Designing a nanobody against a Bacillota nucleotidyltransferase domain protein

How does a binder grip a surface that mixes oily side chains with charged ones? That is the problem at this site on a nucleotidyltransferase domain-containing protein from Bacillota, where aromatic rings lie near acidic and basic residues. Covering nonpolar surface is generally favorable, but polar groups stripped of water need new partners.

Target sequence: MAEISEKIINIIKDCIRDVQYYFPINRAVLYGSYAKGTYTDNSDIDVAFFFDIFKEMKRIEVKAFLFSLARKYKDICIETIVFDNSDLGKGHPFIKEIMDTGKEIYI

Starting nanobody: QVQLVESGGGLVQAGGSLRLSCAASGFITSNAAVHWYRQAPGKEREWVAAIALRDGDAHYADSVKGRFTISRDNAKNTVYLQMNSLKPEDTAVYYCNVHNRYSYRNYEDYWGQGTQVTVSS

This is the structural model for those sequences.
Amino acid sequence: MAEISEKIINIIKDCIRDVQYYFPINRAVLYGSYAKGTYTDNSDIDVAFFFDIFKEMKRIEVKAFLFSLARKYKDICIETIVFDNSDLGKGHPFIKEIMDTGKEIYI
Amino acid sequence: QVQLVESGGGLVQAGGSLRLSCAASGFITSNAAVHWYRQAPGKEREWVAAIALRDGDAHYADSVKGRFTISRDNAKNTVYLQMNSLKPEDTAVYYCNVHNRYSYRNYEDYWGQGTQVTVSS
């Protein structure tokens, strides 16, 4: 299994810190090929964010915000997806896959 | 403890301009961000804009892009919202919010009391 380099992990953590300047994050989860160890040099880095902000901001606004932040990391391609934290534990199939196969990122 | 005071609201004709200020007293970390929200009578609170105090990076809701500009003056502990080409639908109470982050899960949010903006047709 390919190990994720320390450099890539630190870039992911820096991106998460950038998000935290603006919002409290309930969870950030690395998923997809990087979490499974099947990535290649051309693979996107997939990060799922769980927020309690959707009473304050529309989902499309949060998505656009995260896209703008992630584009600052030009050496790697970070793909973001956002969820309402209240959707955890409701049996959504994609969220369950992310939580079952993903790796929560702490900084 | 941080206290926030919004100012600069008022009555203006459609097409006009206003500049709102959010002045902070107390400690603001370099990792803080300031948001502007607004709430019209009978409607949910709506996000408007945000700025990171560290580097001045700014973000806007689609409804205000190209018309509003958020800026900061860190020496004065003040954030501004320049509102141009105002429309009647911009009528609302405008609130500033400081998201003051200390660590990964240690943060504080502070809210001002709001300033009324009224745009007449």

All structures and outcomes here are computed, so each binding verdict is a prediction from a model and not a measurement. Residues are numbered sequentially along each chain, without an antibody numbering scheme. Every swap is made in the binder and judged against the current lead, initially the starting nanobody. Its binding loops are called CDR1, CDR2 and CDR3.

Trial 1. What's the binding outcome of Y107I? Prediction: a reduction. The binder's Tyr107, in CDR3, rests against target Pro24. Isoleucine keeps that contact, but binder His99 loses touch with target Tyr22 and Phe23. Aromatic rings stack well on proline, and this one may also help hold the loop in place.

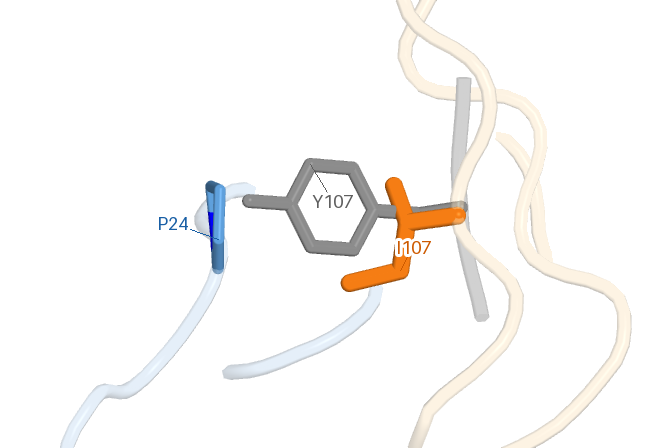
Y107I beside target Pro24, with the old side chain gray, the new one orange and target residues blue. Dashes in these pictures mark polar contacts in a single prediction; the text counts only contacts that most of the models share.

Trial 2. Do A52D and R101L together improve, impair or maintain binding? Prediction: they likely impair it severely. In the lead, binder Ala52 in CDR2 touches target Tyr22, and Arg101 in CDR3 hydrogen-bonds to target Gln20. The variant has no reliable modeled placement. Either a charge against the ring or the lost hydrogen bond could be responsible.

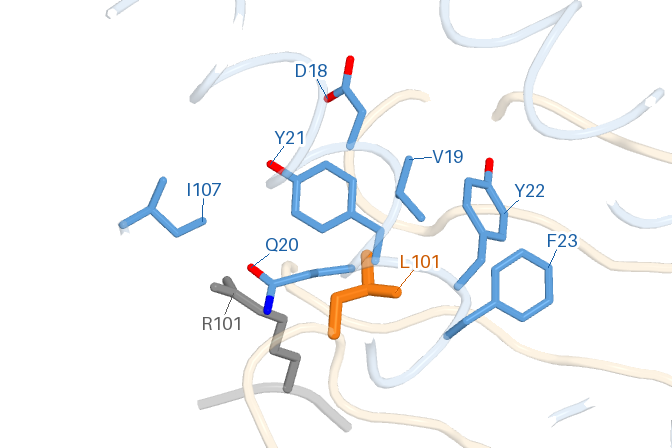
R101L laid onto the earlier pose, near target Gln20, Tyr21, Tyr22 and Phe23.

Trial 3. Would a variant with R54L and H99D bind better or worse than the current lead? Prediction: far worse. Binder Arg54 in CDR2 forms a salt bridge with target Asp18 and a hydrogen bond with Tyr21, while binder His99 in CDR3 lies against target Tyr22, Phe23 and Pro24. The model cannot place the variant with confidence. Burying aspartate in that nonpolar patch is plausibly costly, though the swaps are not separated here.

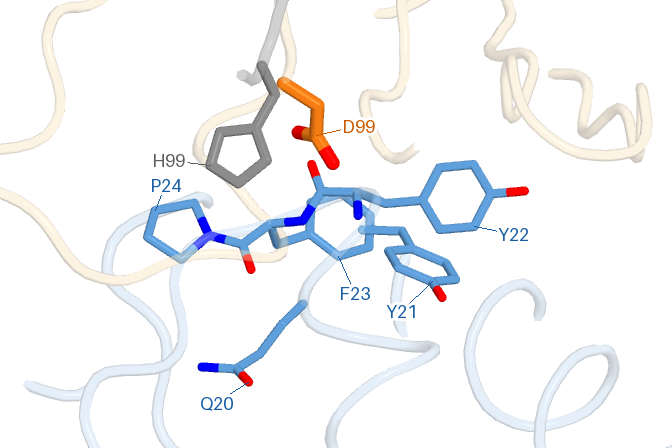
H99D laid onto the earlier pose, near target Tyr22, Phe23 and Pro24.

Trial 4. What's the call on Y107L: keep, cut or indifferent? Prediction: cut; binding worsens. Like isoleucine, leucine still reaches target Pro24, and binder His99 again loses target Tyr22 and Phe23. The repeat suggests that nonpolar character alone cannot replace this tyrosine.

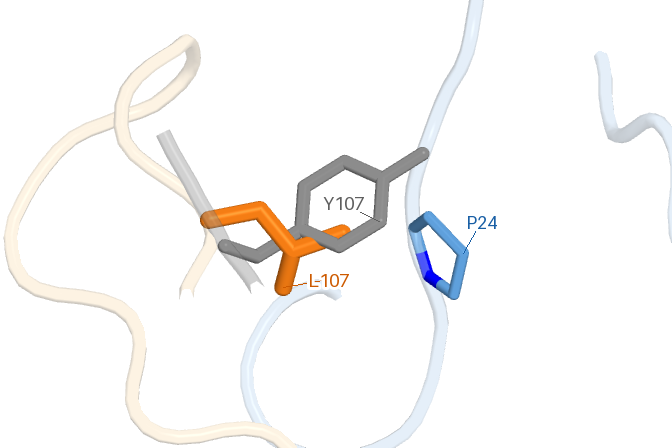
Y107L beside target Pro24.

Trial 5. What happens to binding with D57V and Y104K? Prediction: a large reduction. Binder Asp57 in CDR2 makes a salt bridge to target Lys72 and a backbone hydrogen bond to target Tyr22. Binder Tyr104 in CDR3 touches target Gln20 and Ile107, bonding to Gln20 through its own backbone. No dependable pose emerges for the variant, which both removes a charge pair and puts a charge where a ring was.

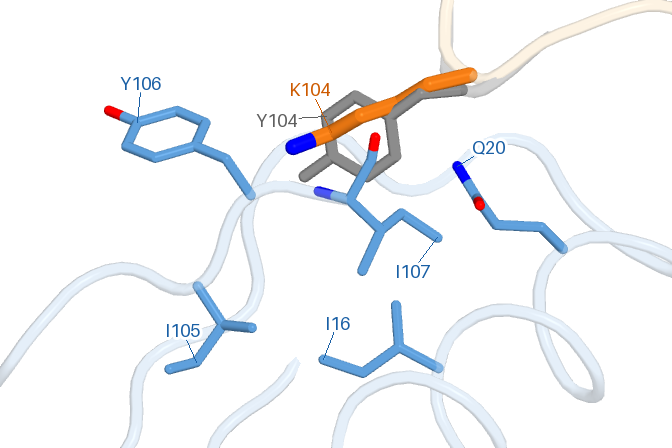
Y104K laid onto the earlier pose, near target Gln20, Tyr106 and Ile107.

Trial 6. Are D57I and Y104H likely to improve, impair or maintain binding? Prediction: they likely impair it. The binder's new Ile57 only grazes target Tyr22, with the hydrogen bond and the bridge to target Lys72 gone. Binder His104 still hydrogen-bonds to target Gln20 and touches Ile107. The contacts point toward position 57, although the pairing leaves that unproven.

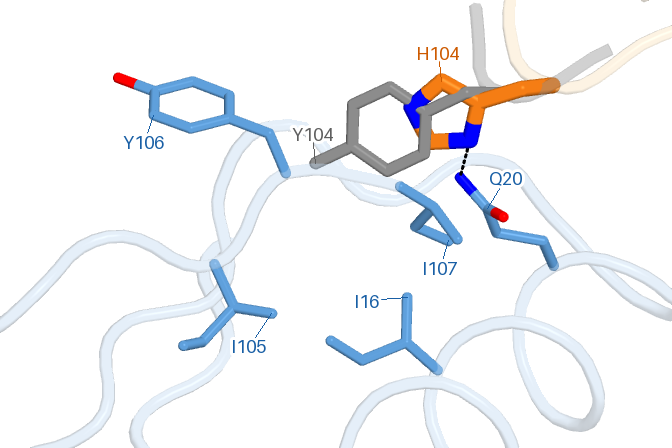
Y104H near target Gln20, Tyr106 and Ile107.

Trial 7. Does the H35F variant bind better or worse than the current lead? Prediction: neither; it's about the same. Binder His35 in CDR1 hydrogen-bonds to the backbone of target Tyr22 and touches Tyr22 and Phe23. Phenylalanine keeps only the nonpolar contact with Tyr22, and binder His99 loses target Phe23 and Pro24. The contacts do not explain why these losses cost so little.

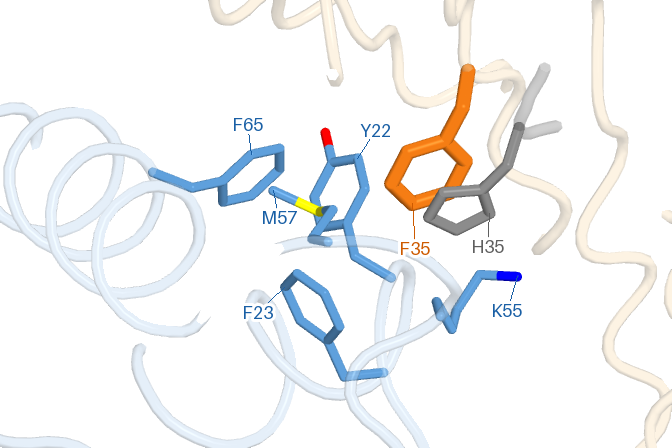
H35F near target Tyr22, Phe23, Met57 and Phe65.

Trial 8. Keep, cut or indifferent on R54T? Prediction: indifferent; binding is flat. Threonine gives up the arginine's salt bridge to target Asp18 and its hydrogen bond to Tyr21, but still leans on Tyr21. Those polar links may be worth little because water competes for them. The lead retains Arg54.

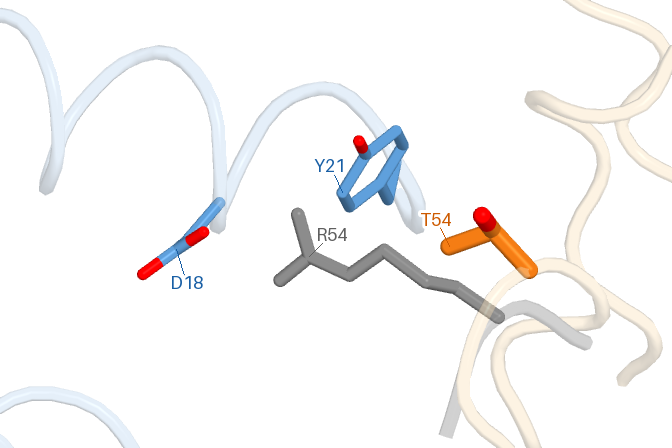
R54T beside target Asp18 and Tyr21.

Trial 9. What's the binding outcome of N31D with Y104L? Prediction: no meaningful shift. In CDR1, binder Asp31 touches target Tyr21 as asparagine did. Binder Leu104 stays against target Gln20 and Ile107 without the backbone hydrogen bond, and binder Arg101 gains contact with target Tyr21. In this pairing, position 104 seems not to need a ring.

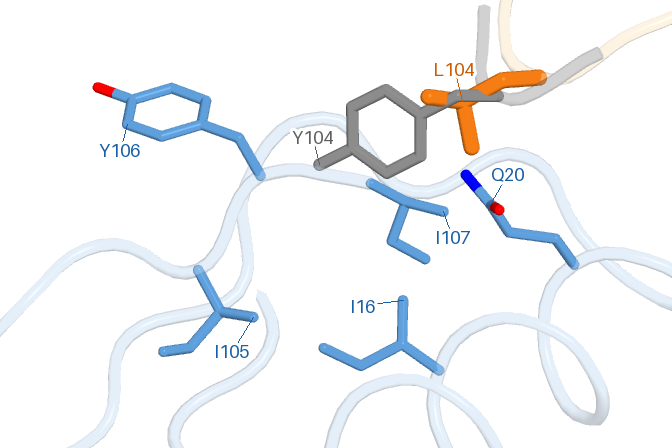
Y104L near target Gln20, Tyr106 and Ile107.

Trial 10. Does H99F improve, impair or maintain binding? Prediction: it likely maintains it. Phenylalanine preserves the histidine's contacts with target Tyr22, Phe23 and Pro24 and also reaches Tyr21. The patch accepts a nonpolar ring, but touching more of the target brings no clear predicted gain.

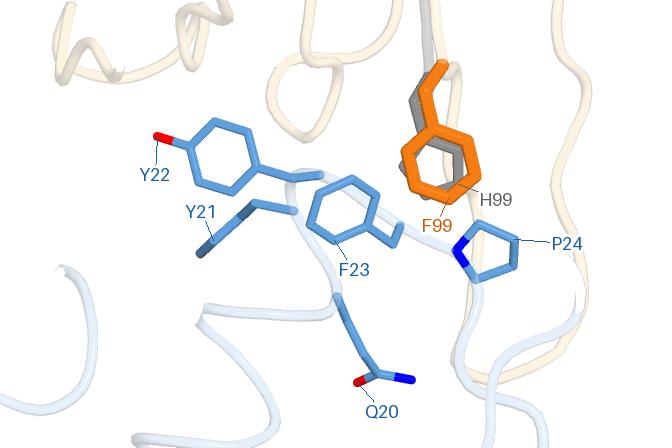
H99F near target Tyr21, Tyr22, Phe23 and Pro24.

Trial 11. Would the N31V variant bind better or worse than the current lead? Prediction: far worse. Binder Asn31 simply rests against target Tyr21, yet with valine the model finds no trustworthy arrangement. That contact does not explain so large a drop. Since aspartate was tolerated in trial 9, CDR1 may depend on a small polar residue here for its shape.

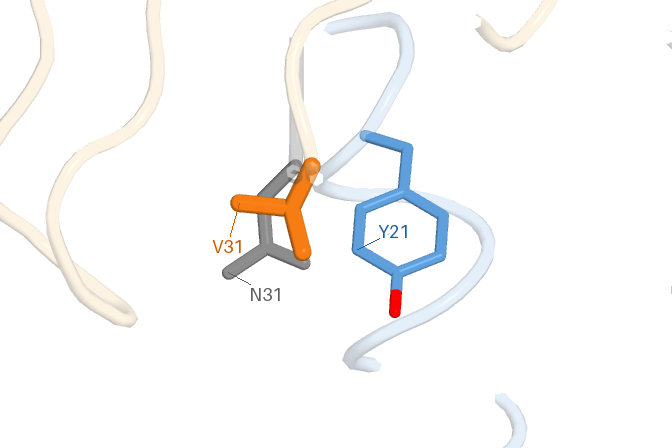
N31V laid onto the earlier pose, beside target Tyr21.

Trial 12. What's the call on H99F plus N100Q? Prediction: indifferent; binding is flat. Binder Phe99 again spans target Tyr21 through Pro24, and neither asparagine nor glutamine at CDR3 position 100 holds a steady contact. The pose shifts, bringing the binder's framework residues Tyr37 and Arg45 to target Glu61, while Arg45 also bonds to the backbone of target Glu56. Binder Asn31, Trp47 and Tyr104 lose target Tyr21, Met57 and Ile107, respectively, so gains and losses appear to cancel.

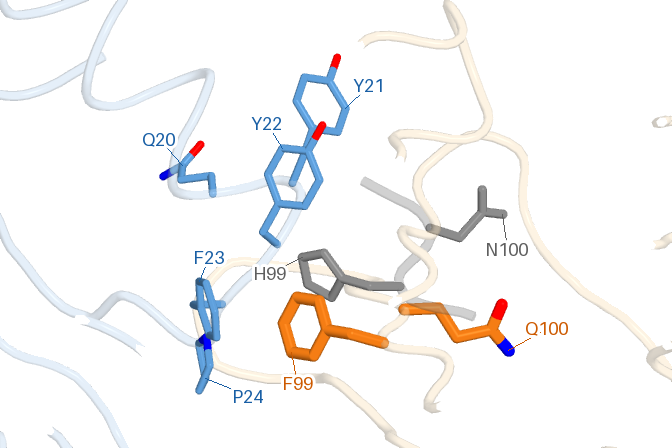
H99F and N100Q, with target Gln20 through Pro24.

Trial 13. What does H99L do to binding? Prediction: an improvement, and this variant becomes the current lead. Leucine sits against target Phe23 and Pro24 but no longer Tyr22, and binder His35 loses target Phe23. The contacts alone do not account for the gain. Leucine may be easier to bury than polar histidine, and may fit this spot better than the bulkier phenylalanine.

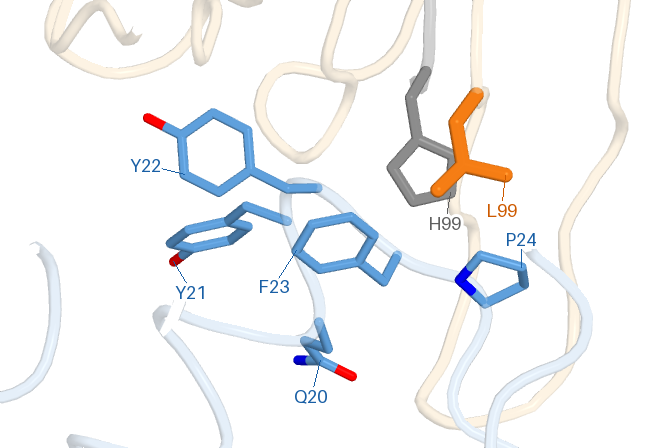
H99L near target Tyr22, Phe23 and Pro24.

Trial 14. Do A50I and I51L improve, impair or maintain binding? Prediction: they likely impair it severely. In CDR2, binder Ala50 nestles against target Tyr22 and Phe65, while binder Ile51 only brushes Tyr22. The variant cannot be placed reliably. Isoleucine may be too large for the space alanine occupies, though a disturbance from position 51 is also possible.

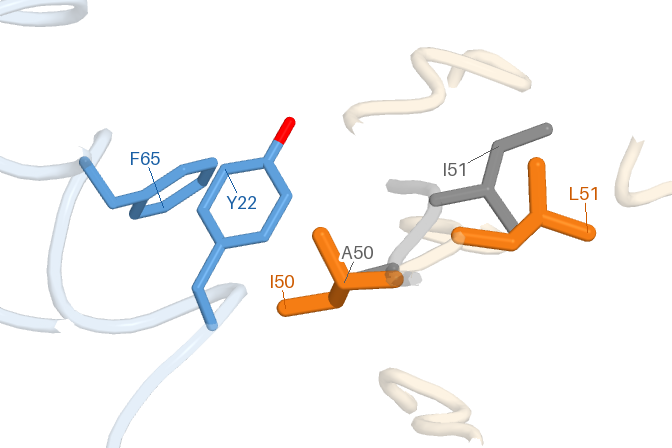
A50I and I51L beside target Tyr22 and Phe65.

Trial 15. Does the H59F variant bind better or worse than the current lead? Prediction: worse; binding drops. Binder His59 in CDR2 touches target Tyr22, Phe65 and Leu69 and, in this lead, hydrogen-bonds to Ser68. Phenylalanine touches the same residues but cannot make that bond. Binder Ala50 loses target Tyr22, while binder Arg101 gains target Tyr21. A ring with a polar edge seems better suited to this border between nonpolar side chains and a hydroxyl.

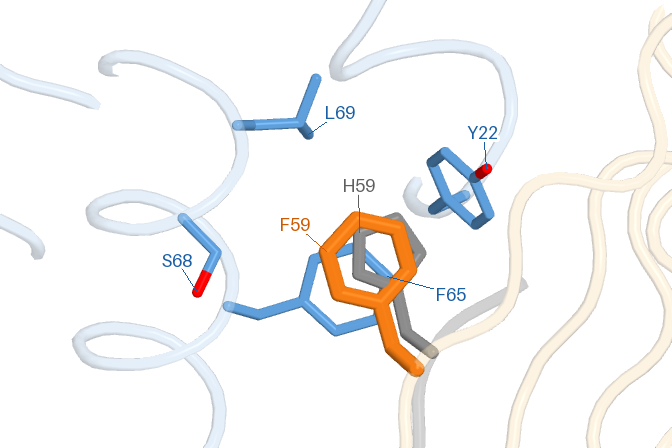
H59F among target Tyr22, Phe65, Ser68 and Leu69.

Trial 16. Keep, cut or indifferent on R101L? Prediction: cut; binding worsens sharply. In the current lead, binder Arg101 hydrogen-bonds to the backbone of target Gln20 and Phe23. Leucine's side chain offers no donor, and the model settles on no convincing pose. The arginine may anchor CDR3, and its removal could be enough to explain trial 2.

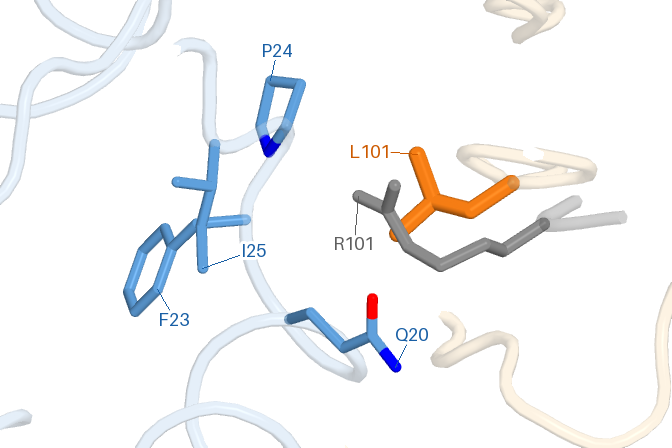
R101L laid onto the earlier pose, near target Gln20, Phe23, Pro24 and Ile25.

Trial 17. What's the binding outcome of A33M with Y107W? Prediction: a large reduction. Binder Ala33 in CDR1 lies against target Tyr22, and binder Tyr107 against target Pro24. With both enlarged, the modeled placement becomes unreliable. Crowding is a reasonable guess, but it cannot be pinned on either swap.

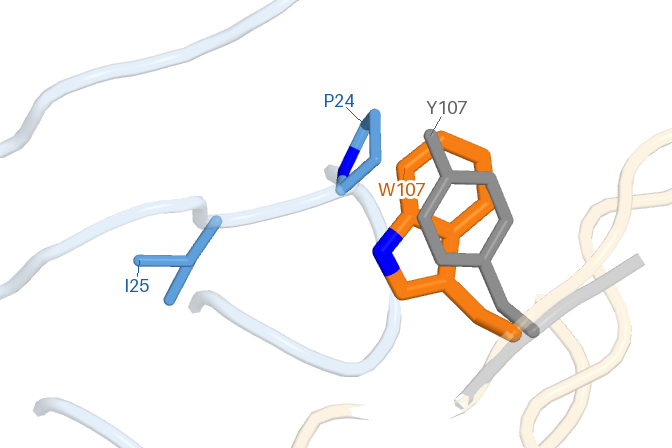
Y107W laid onto the earlier pose, beside target Pro24 and Ile25.

Trial 18. Do Y102L and D109K improve, impair or maintain binding? Prediction: they likely improve it, and both join H99L in the current lead. Neither original CDR3 residue has a steady target contact, nor does the new Leu102. Binder Lys109, however, forms salt bridges with target Asp52 and Glu56 and hydrogen-bonds to the Asp52 backbone. Binder Arg45 gains bonds to the backbone of target Lys55 and Glu56, and the backbone of binder Trp47 bonds to target Glu61, while binder Asn31 leaves target Tyr21. Reversing the charge beside an acidic loop is the likeliest explanation, though neither swap is tested alone.

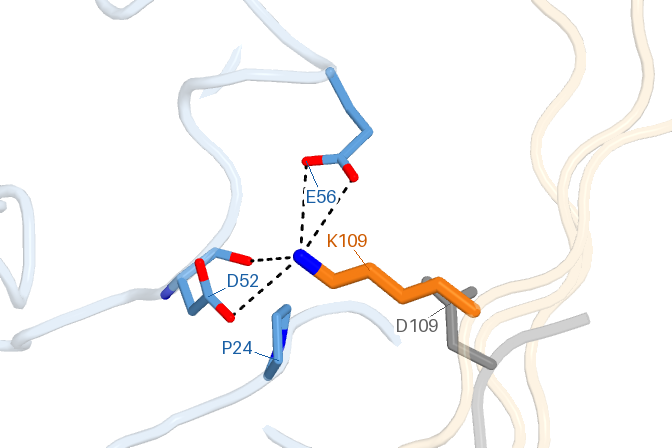
D109K near target Pro24, Asp52 and Glu56.

Trial 19. Would a variant with H35W and H59V bind better or worse than the current lead? Prediction: far worse, so the lead stands. Binder Trp35 spreads over target Tyr22, Phe23, Met57 and Phe65 but lacks the histidine's bond to the Tyr22 backbone. Binder Val59 keeps target Phe65 and loses Tyr22 and Leu69. In the framework, Tyr37 loses target Met57, and Arg45 and Trp47 lose their hydrogen bonds to target Glu56 and Glu61. The larger ring may push the surfaces apart while valine leaves a gap.

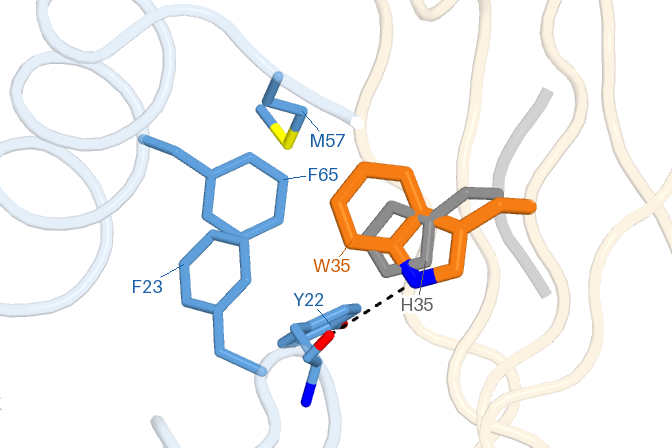
H35W among target Tyr22, Phe23, Met57 and Phe65.

The best design overall comes from trial 18 and carries H99L, Y102L and D109K. It is predicted to bind far better than the start, with moderate confidence in the modeled interface.

Final nanobody: QVQLVESGGGLVQAGGSLRLSCAASGFITSNAAVHWYRQAPGKEREWVAAIALRDGDAHYADSVKGRFTISRDNAKNTVYLQMNSLKPEDTAVYYCNVLNRLSYRNYEKYWGQGTQVTVSS

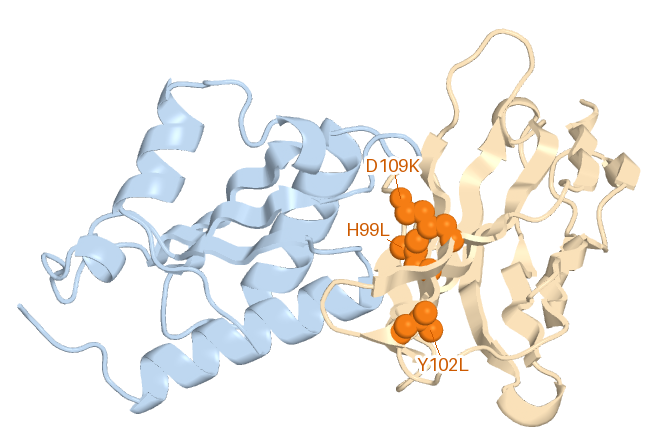
The whole final complex, with the target pale blue, the binder pale orange and side chains that differ from the start as orange spheres.

What does this target want from a binder? The predictions favor a close fit around target Tyr22, supplied by the binder's small Ala33, Ala50 and Ala52 together with His35, Asp57 and His59. Over target Phe23 and Pro24, they favor leucine at binder position 99 and tyrosine at 107, which in the final model also hydrogen-bonds to the backbone of target Phe23 and Ile25.

Around that core, the predictions favor arginine at binder position 101 beside target Gln20, a small polar residue at 31, and probably lysine at 109 facing target Asp52 and Glu56. The binder's framework residues Tyr37, Arg45 and Trp47 cover target Glu56, Met57, Glu61 and Phe65. Binder positions 54 and 104 look more forgiving.

The predictions argue against valine at binder position 31, phenylalanine at 59, leucine at 101, and leucine or isoleucine at 107. Less firmly, because the evidence comes from paired swaps, they discourage adding bulk around target Tyr22, putting acids against the nonpolar patch and replacing binder Asp57 with a nonpolar residue. Throughout, a suitable shape and well-placed polar partners seem to matter more than simply touching more of the target.